# Supplementary Note: Sequence Edits to a Nanobody Against an SCP2 Domain-Containing Protein

The target is an SCP2 domain-containing protein from Candidatus Lokiarchaeota archaeon, and the binder is a nanobody; residues are numbered sequentially along each chain as shown.

Target sequence: MSEIENAFEIIRKGFNKELASKLRRKLIIEYFIQGEKGGIWSITIYNGKLQIIKEKAGDPDIRLRFSSGNCLLRYYRKEFSELEGFNSGCLFLSGSLTLLFHYYRIIGFKS

Starting nanobody sequence: QVQLAETGGGLVQPGGARTLSCAASESISNFPILGWYRQAPGKPRELVAEILDNGILVYGDSLKGRFTISRDNAANTVNLQMNNLAPEDTALYYCNAIRLILLKGLDYWGQGTQVTVSS

Folding the sequences together gives this model.
Amino acid sequence: MSEIENAFEIIRKGFNKELASKLRRKLIIEYFIQGEKGGIWSITIYNGKLQIIKEKAGDPDIRLRFSSGNCLLRYYRKEFSELEGFNSGCLFLSGSLTLLFHYYRIIGFKS
Amino acid sequence: QVQLAETGGGLVQPGGARTLSCAASESISNFPILGWYRQAPGKPRELVAEILDNGILVYGDSLKGRFTISRDNAANTVNLQMNNLAPEDTALYYCNAIRLILLKGLDYWGQGTQVTVSS
């Protein structure tokens, strides 16, 4: 599996269906991965289900940009912090920090 | 230290209604996530409702439609309106506030207010 696929597998394994089912609207997270084999993925959380597709899924609540698939994988392996990712240019984000925090609770990703 | 104080608990008849209120020692606008939790005897604490700073609502599965969370900026409170109460709603109800530092959440909790629905 590619580094990008491995990173999304970490997200799938952490997904908490019970917590996700309590959210009363669709949550859309857009991932833009730069570099070869990169592109745009969307994660949609709705009705306690997580869907990952390699395309845009409308108006995202959160946009995350990673400079490479390696950066994406290392981040979800907790090999560097958000601040370190911002400073290195590996990680950029826009959108609601509150929704990003809630998304991270749903996928079991805690700093 | 942030202080949260719940009020509005007490004894209520089945089918009755109650509004719980949580007053904060600082502006509730400082907390992007505010919520109510409850704990019945012998059960784990469970989410009742949350309200996010953009107005998005999160409700526990069995509570939707009977319970409504809201912010009252003028009173500096977060409120839980409970309707059509049943004995299974008997629990200690806690106010929760989360401050975000980047992506780390700092949780603050009240002491809780008891709601008892007679059988």

Structures and outcomes alike are computed, not measured: each effect comes from comparing how a structure prediction model rated the interface with and without the edit.

## N54D

The first candidate replaced Asn54, in CDR2 of the nanobody, with aspartate. The edit is predicted to be harmless, with binding about equal to that of the starting design, which stayed in place as the working design. Asn54 had only grazed the target's Arg25 and Leu99, and Asp54 did the same. An acid near an arginine could in principle form a salt bridge, but none appeared in the model. Elsewhere, the binder's Asp61 came near the target's Glu18, a mildly unfavorable pairing of like charges.

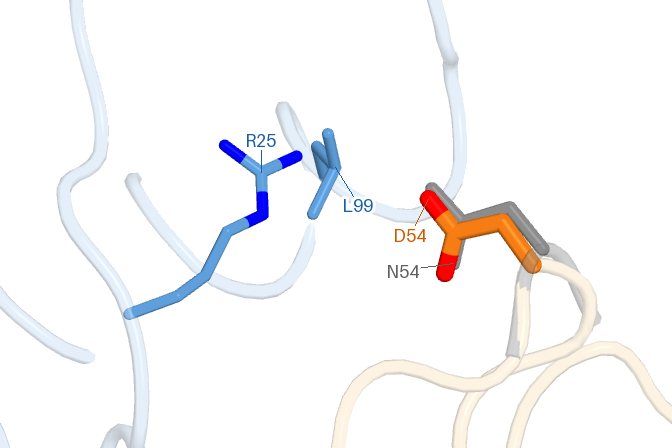
Close-up of N54D, with the old side chain in gray, the new one in orange, and the target's Arg25 and Leu99 in blue. In every panel, a dashed line is a polar contact in that particular model; the text counts only contacts that most of the models share.

## V58I

This candidate lengthened Val58, in CDR2, to isoleucine. Predicted binding was essentially unchanged, and the edit was not carried forward. Val58 had rested against the target's Lys22 and Leu23. Ile58 kept Lys22, lost its contact with Leu23 and reached His102 instead. One contact was traded for another, which may be why the extra carbon brought no net gain here.

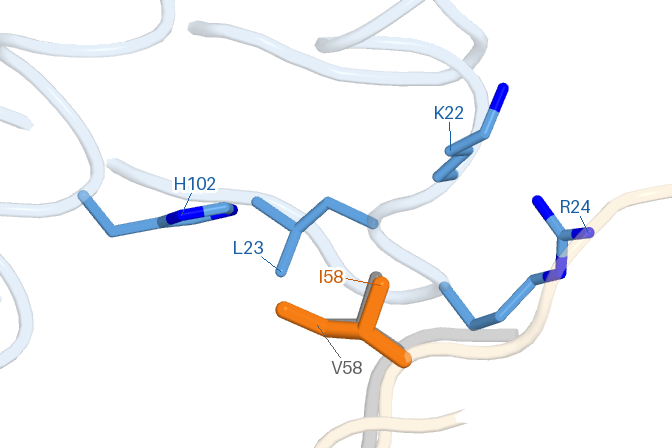
Close-up of V58I, with the target's Lys22, Leu23, Arg24 and His102.

## G105I

Here Gly105, in CDR3, became isoleucine. Predicted binding was far weaker, and the working design was kept. Gly105 had made only light contact with the target's Phe101, so little direct contact was at stake. The model could not place Ile105 with confidence, and its new contacts therefore cannot be read. A likely reason for the loss is size: glycine has no side chain, and a branched one may not fit where the loop runs close to the target.

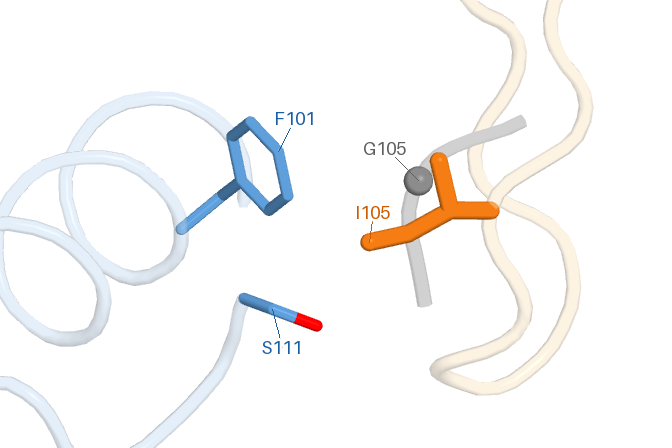
Close-up of G105I, with the target's Phe101 and Ser111.

## L57E

This edit exchanged Leu57, in CDR2, for glutamate. It is predicted to be harmless, neither raising nor lowering affinity noticeably, and the working design did not change. Both the leucine and the glutamate touched the target's Arg24 only lightly. Glutamate has the right charge to pair with arginine, yet no salt bridge was modelled. The side chain at this position seems to contribute little, which would explain why even a switch from greasy to charged passed almost unnoticed. The binder's Asp61 again sat near the target's Glu18.

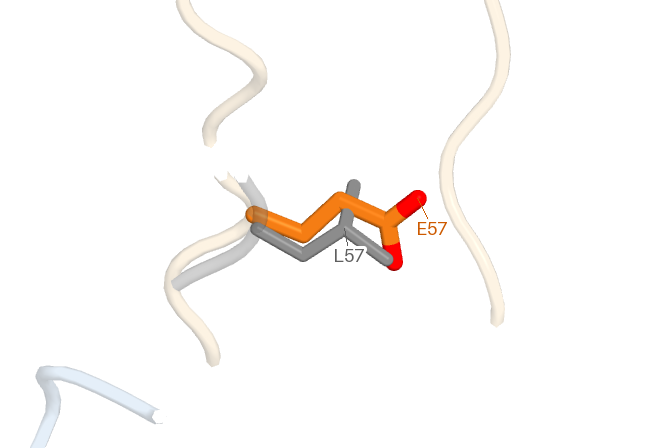
Close-up of L57E, where no target residue is close enough to be drawn.

## D107K

This candidate reversed a charge in CDR3, turning Asp107 into lysine. The edit is predicted to boost binding, and it was carried forward into the working design. Asp107 had made no steady contact with the target. The side chain of Lys107 formed a hydrogen bond to the backbone of the target's Ser111, and the binder's Leu103 also came to rest against Leu97. The gain probably reflects a long, polar side chain finding a partner where the shorter aspartate had none.

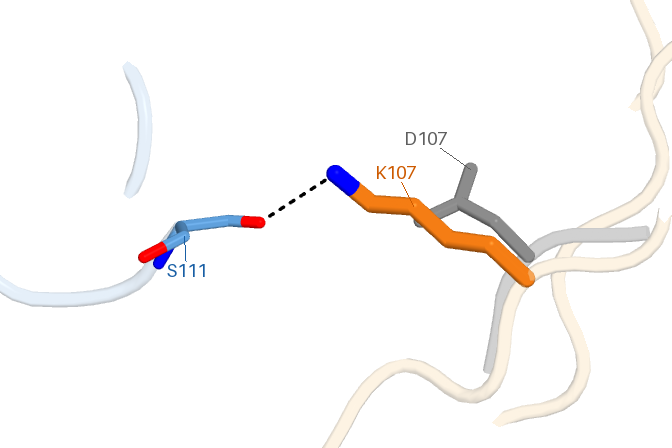
Close-up of D107K, with the target's Ser111.

## L102I

In this candidate Leu102, in CDR3, became isoleucine. Predicted affinity was about the same, and the edit was not adopted. Leu102 lay against the target's Phe86, and Ile102 kept that contact. The two side chains have the same number of carbons and are equally nonpolar, so a neutral result fits: the change altered the shape of the branch but not its chemistry.

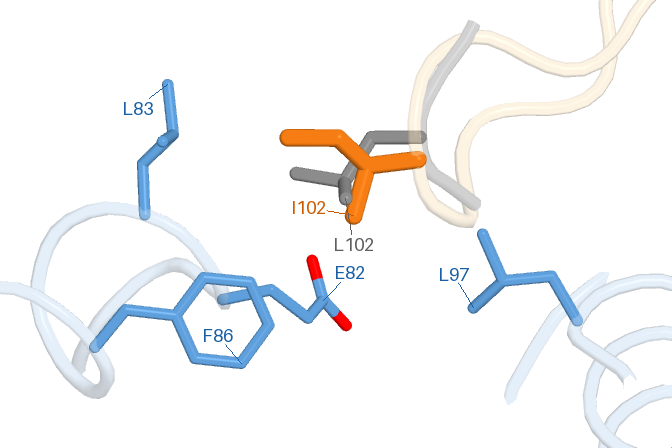
Close-up of L102I, with the target's Glu82, Leu83, Phe86 and Leu97.

## P32A

This edit trimmed Pro32, in CDR1, to alanine. Predicted binding was stronger, and P32A joined D107K in the working design. Both residues packed against the target's Thr98, so the direct contact was not what changed. The visible difference lay in CDR3, where the binder's Leu100 gained a contact with Leu97 on the target. The smaller side chain may have let the neighboring loop settle more closely, although the contacts alone do not prove it.

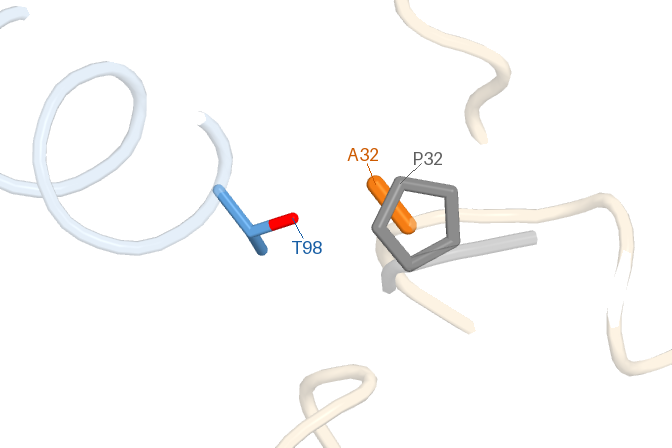
Close-up of P32A, with the target's Thr98.

## V58I on the updated working design

The valine-to-isoleucine edit at position 58 was tried again, now alongside Lys107 and Ala32. This time the edit is predicted to be helpful, and it was kept. In this background Val58 touched only the target's Lys22, while Ile58 touched both Lys22 and His102. The contact with His102 had also appeared in the earlier attempt, so it cannot by itself account for the different outcome. What was new was a salt bridge between the binder's Asp61 and the target's Lys22, and this pairing of opposite charges may have contributed.

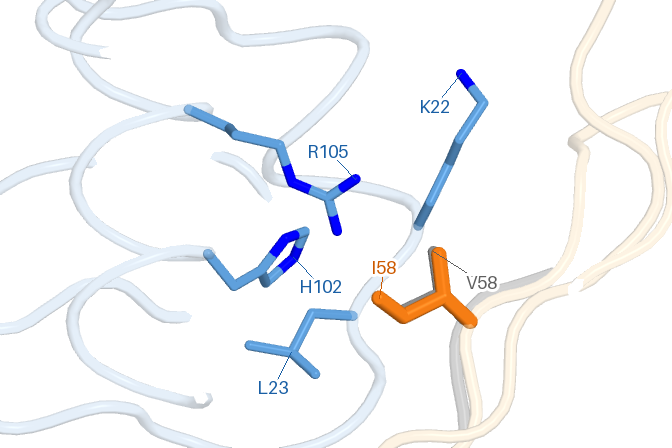
Close-up of V58I in the updated design, with the target's Lys22, Leu23, His102 and Arg105.

## L103Y

This candidate put tyrosine in place of Leu103, in CDR3. Predicted affinity was far lower, and the working design stood. Leu103 had been buried among the target's Glu82, Leu97, Leu100, Phe101 and Tyr104. Tyr103 held on to Glu82 and Leu97 and picked up Phe86 and Leu93, but lost Leu100, Phe101 and Tyr104. The binder's Leu102 also gave up its contact with Phe86. Tyrosine is larger than leucine and carries a polar hydroxyl, so it was probably a poor fit for a pocket already filled by a compact, greasy side chain.

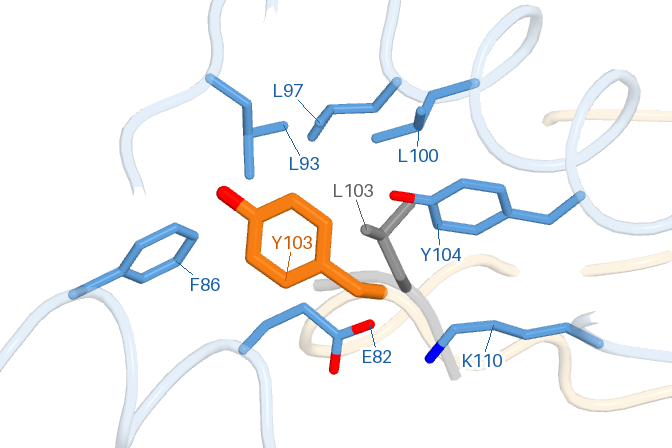
Close-up of L103Y, with the target's Glu82, Phe86, Leu93, Leu97, Leu100, Tyr104 and Lys110.

## L102W

Here Leu102, in CDR3, was enlarged to tryptophan. The edit is predicted to diminish binding, and it was dropped. Like leucine, Trp102 packed against the target's Phe86, so the contact at the edited position survived. Further away, the binder's Asp61 lost its salt bridge with Lys22, though it also moved out of the unfavorable neighborhood of Glu18. The bulk of tryptophan may have shifted the binder slightly, but these contacts explain the loss only in part.

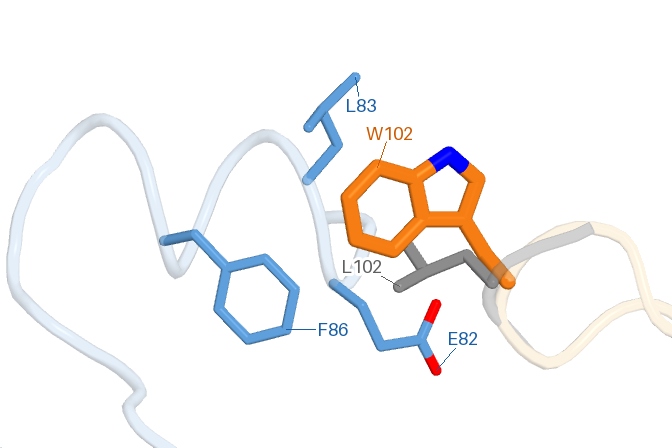
Close-up of L102W, with the target's Glu82, Leu83 and Phe86.

## D53Y

This edit changed Asp53, in CDR2, to tyrosine. Predicted binding was far weaker, and the working design was retained. Asp53 had both packed against the target's Thr98 and formed a hydrogen bond with it; Tyr53 barely met that residue. The disturbance spread into CDR3, where Leu100 lost its contact with Thr98 and Leu102 its contact with Phe86. The binder's Lys64 also settled against Arg24, placing two positive charges close together. The simplest reading is that a small acid suited to bonding with Thr98 was replaced by a bulky ring that could not take over its role.

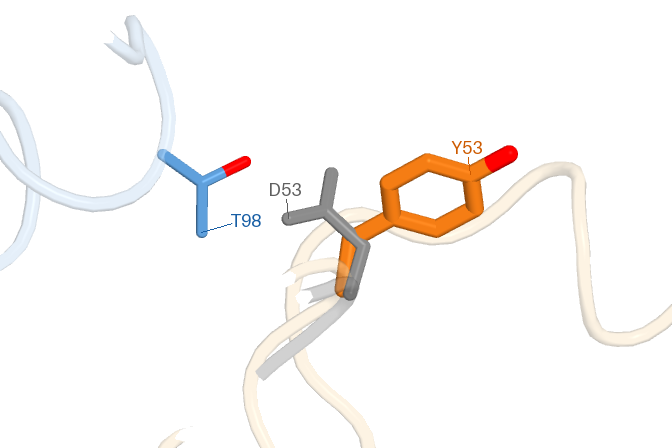
Close-up of D53Y, with the target's Thr98.

## L52I and K107D

This candidate made two edits at once: Leu52, in CDR2, became isoleucine, and Lys107, in CDR3, went back to aspartate. Predicted affinity was far lower, and neither edit was taken up. Leu52 had packed on the target's Thr98, whereas Ile52 packed on His102. Asp107 made no steady contact, so the hydrogen bond to the backbone of Ser111 was gone. Asp53 also lost its hydrogen bond with Thr98, and Leu103 its contact with Phe101. Undoing D107K would be expected to cost something, given the earlier gain, but the pair was not separated and the share due to L52I is unknown.

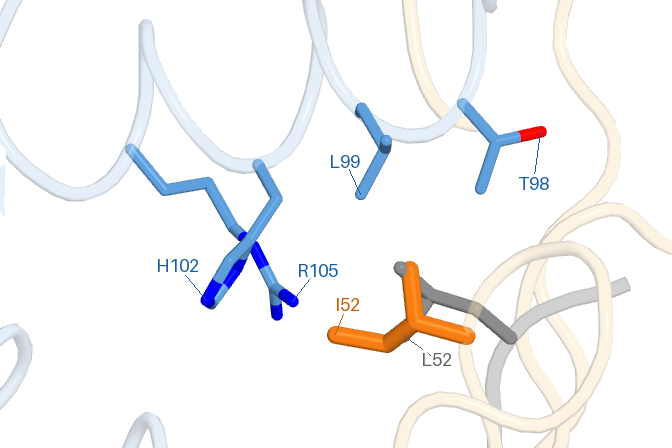
Close-up of L52I, with the target's Thr98, Leu99, His102 and Arg105.

## N54D on the updated working design

Asn54 was again changed to aspartate, now with Lys107, Ala32 and Ile58 in place. The edit is predicted to be harmless, with no real shift in binding, and it was not carried forward. Neither Asn54 nor Asp54 made a steady contact with the target in this background. A side chain that does not engage the target can usually change without much consequence, which agrees with the result.

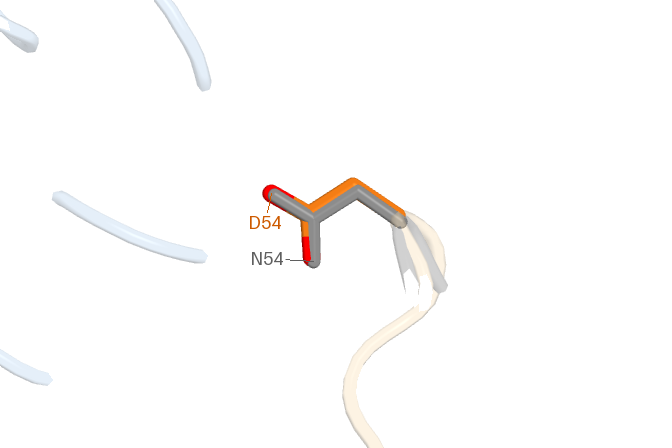
Close-up of N54D in the updated design, where no target residue is close enough to be drawn.

## I33E and L102V

This candidate paired two edits: Ile33, in CDR1, became glutamate, and Leu102, in CDR3, became valine. Predicted binding was far weaker, and the working design was unchanged. Ile33 had packed on the target's Thr98 and Phe101, and Leu102 on Phe86. Neither replacement could be placed with confidence. Setting a charged glutamate against the aromatic Phe101 is the more obvious liability, since burying a charge beside a nonpolar surface is costly, but the two edits were never tested apart.

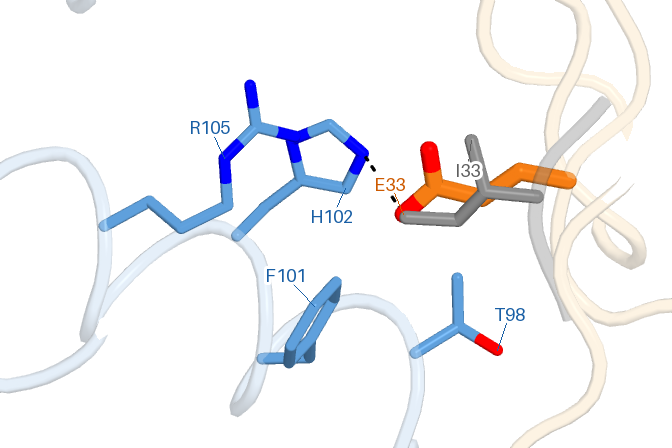
Close-up of I33E, with the target's Thr98, Phe101, His102 and Arg105.

## N54D and I56T

Two CDR2 edits were combined here: Asn54 to aspartate and Ile56 to threonine. Together they are predicted to boost binding, and both entered the working design. Asp54 now formed a salt bridge with the target's Arg25. Thr56 still packed on Arg25 but gave up the contact that Ile56 had made with Leu99. Nearby, the backbone of the binder's Leu57 formed a hydrogen bond with the backbone of Arg24, and Ile58 gained contact with Leu23. The closer fit of this stretch of CDR2 may underlie the gain, which belongs to the pair and not to either edit alone.

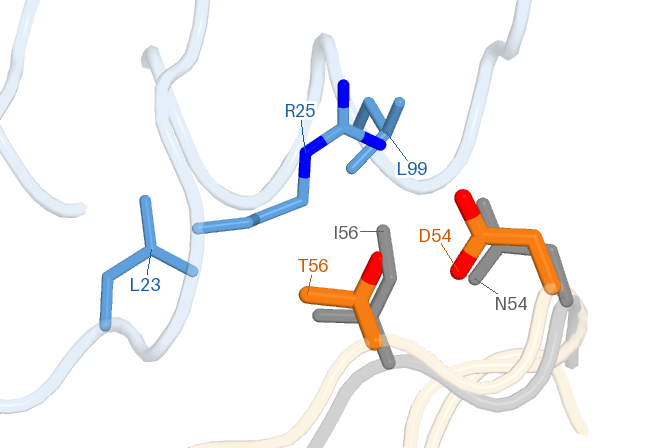
Close-up of N54D and I56T, with the target's Leu23, Arg25 and Leu99.

## A32L

This candidate enlarged Ala32, in CDR1, to leucine. Predicted affinity was far lower, and the alanine was kept. Both side chains packed on the target's Thr98, but with leucine in place CDR3 lost ground: Leu100 came away from Thr98, and Leu103 from Phe101 and Tyr104. The larger side chain probably crowded this spot and pushed the neighboring contacts apart.

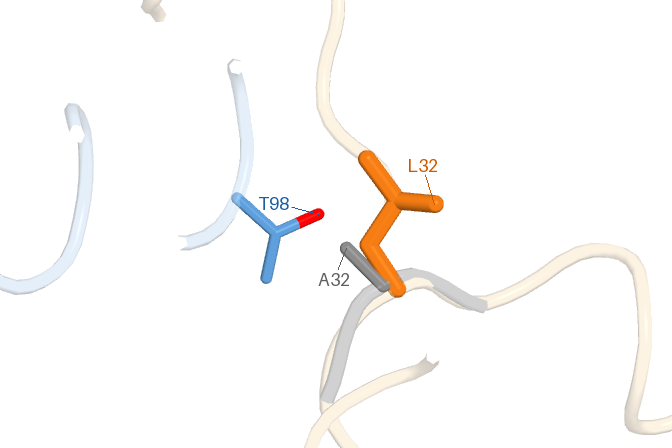
Close-up of A32L, with the target's Thr98.

## D54G

Here Asp54, in CDR2, was cut back to glycine while Thr56 stayed. The edit is predicted to be harmless, binding came out about the same, and the working design kept its aspartate. The salt bridge with the target's Arg25 disappeared, and Gly54 made no steady contact. Salt bridges at a protein surface often add little, because both charges must give up water to form them, and that may be the case here.

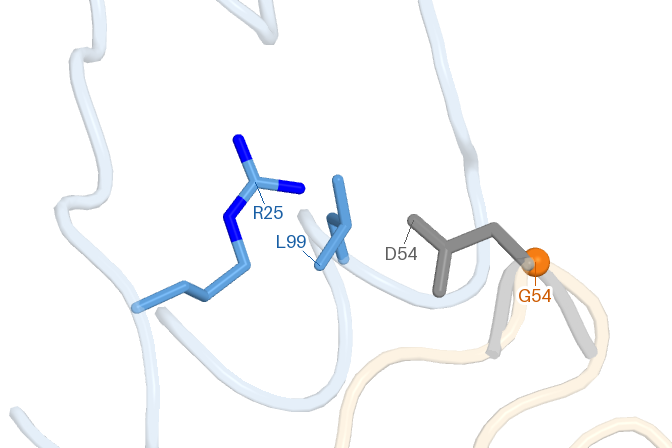
Close-up of D54G, with the target's Arg25 and Leu99.

## The final design

The best design overall was the working design carrying D107K, P32A, V58I, N54D and I56T. Its predicted binding was far stronger than that of the starting nanobody, and its interface was modelled with confidence.

Final nanobody sequence: QVQLAETGGGLVQPGGARTLSCAASESISNFAILGWYRQAPGKPRELVAEILDDGTLIYGDSLKGRFTISRDNAANTVNLQMNNLAPEDTALYYCNAIRLILLKGLKYWGQGTQVTVSS

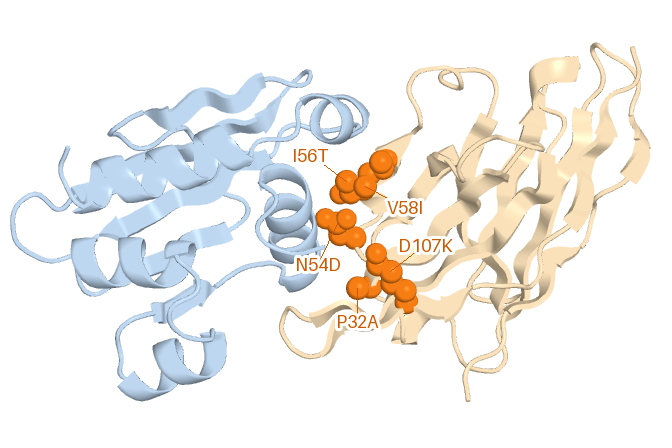
The whole final complex, with the target in pale blue, the binder in pale orange, and the side chains that differ from the start as orange spheres.

## What this target wants from a binder

The predictions favor a greasy CDR3 set against the target's helices. Leu103 carried much of this contact, reaching Leu97, Leu100, Phe101 and Tyr104, and tyrosine there was strongly disfavored. Position 102, facing Phe86, accepted leucine or isoleucine but not tryptophan; valine was tried only alongside I33E, so its effect is open. Position 105 favored glycine over isoleucine. At position 107, a lysine able to bond with the backbone of Ser111 was preferred to aspartate.

Around Thr98, the predictions favor small or well-matched side chains. Position 32 did best with alanine, less well with proline and far worse with leucine. Asp53 was favored for its hydrogen bond with Thr98, and tyrosine was a poor substitute. Ile33 and Leu52 also contact Thr98 and look worth keeping, though each was changed only together with another edit. Glu50, in a salt bridge with the target's Arg105, was never varied.

Along the target's Lys22 to Arg25 stretch, isoleucine at position 58 helped in one background and was neutral in another. Positions 54 and 57 tolerated quite different side chains, so they offer room for change more than a source of affinity. Threonine at position 56 is a promising choice, but it was tested only with N54D. Since N54D alone was neutral and D54G later cost nothing noticeable, the threonine may account for much of that pair's gain, which remains an inference.

What to avoid, on these predictions, is added bulk at positions 32, 102, 103 and 105, and the loss of the aspartate at position 53. A buried charge at position 33 is a likely further risk.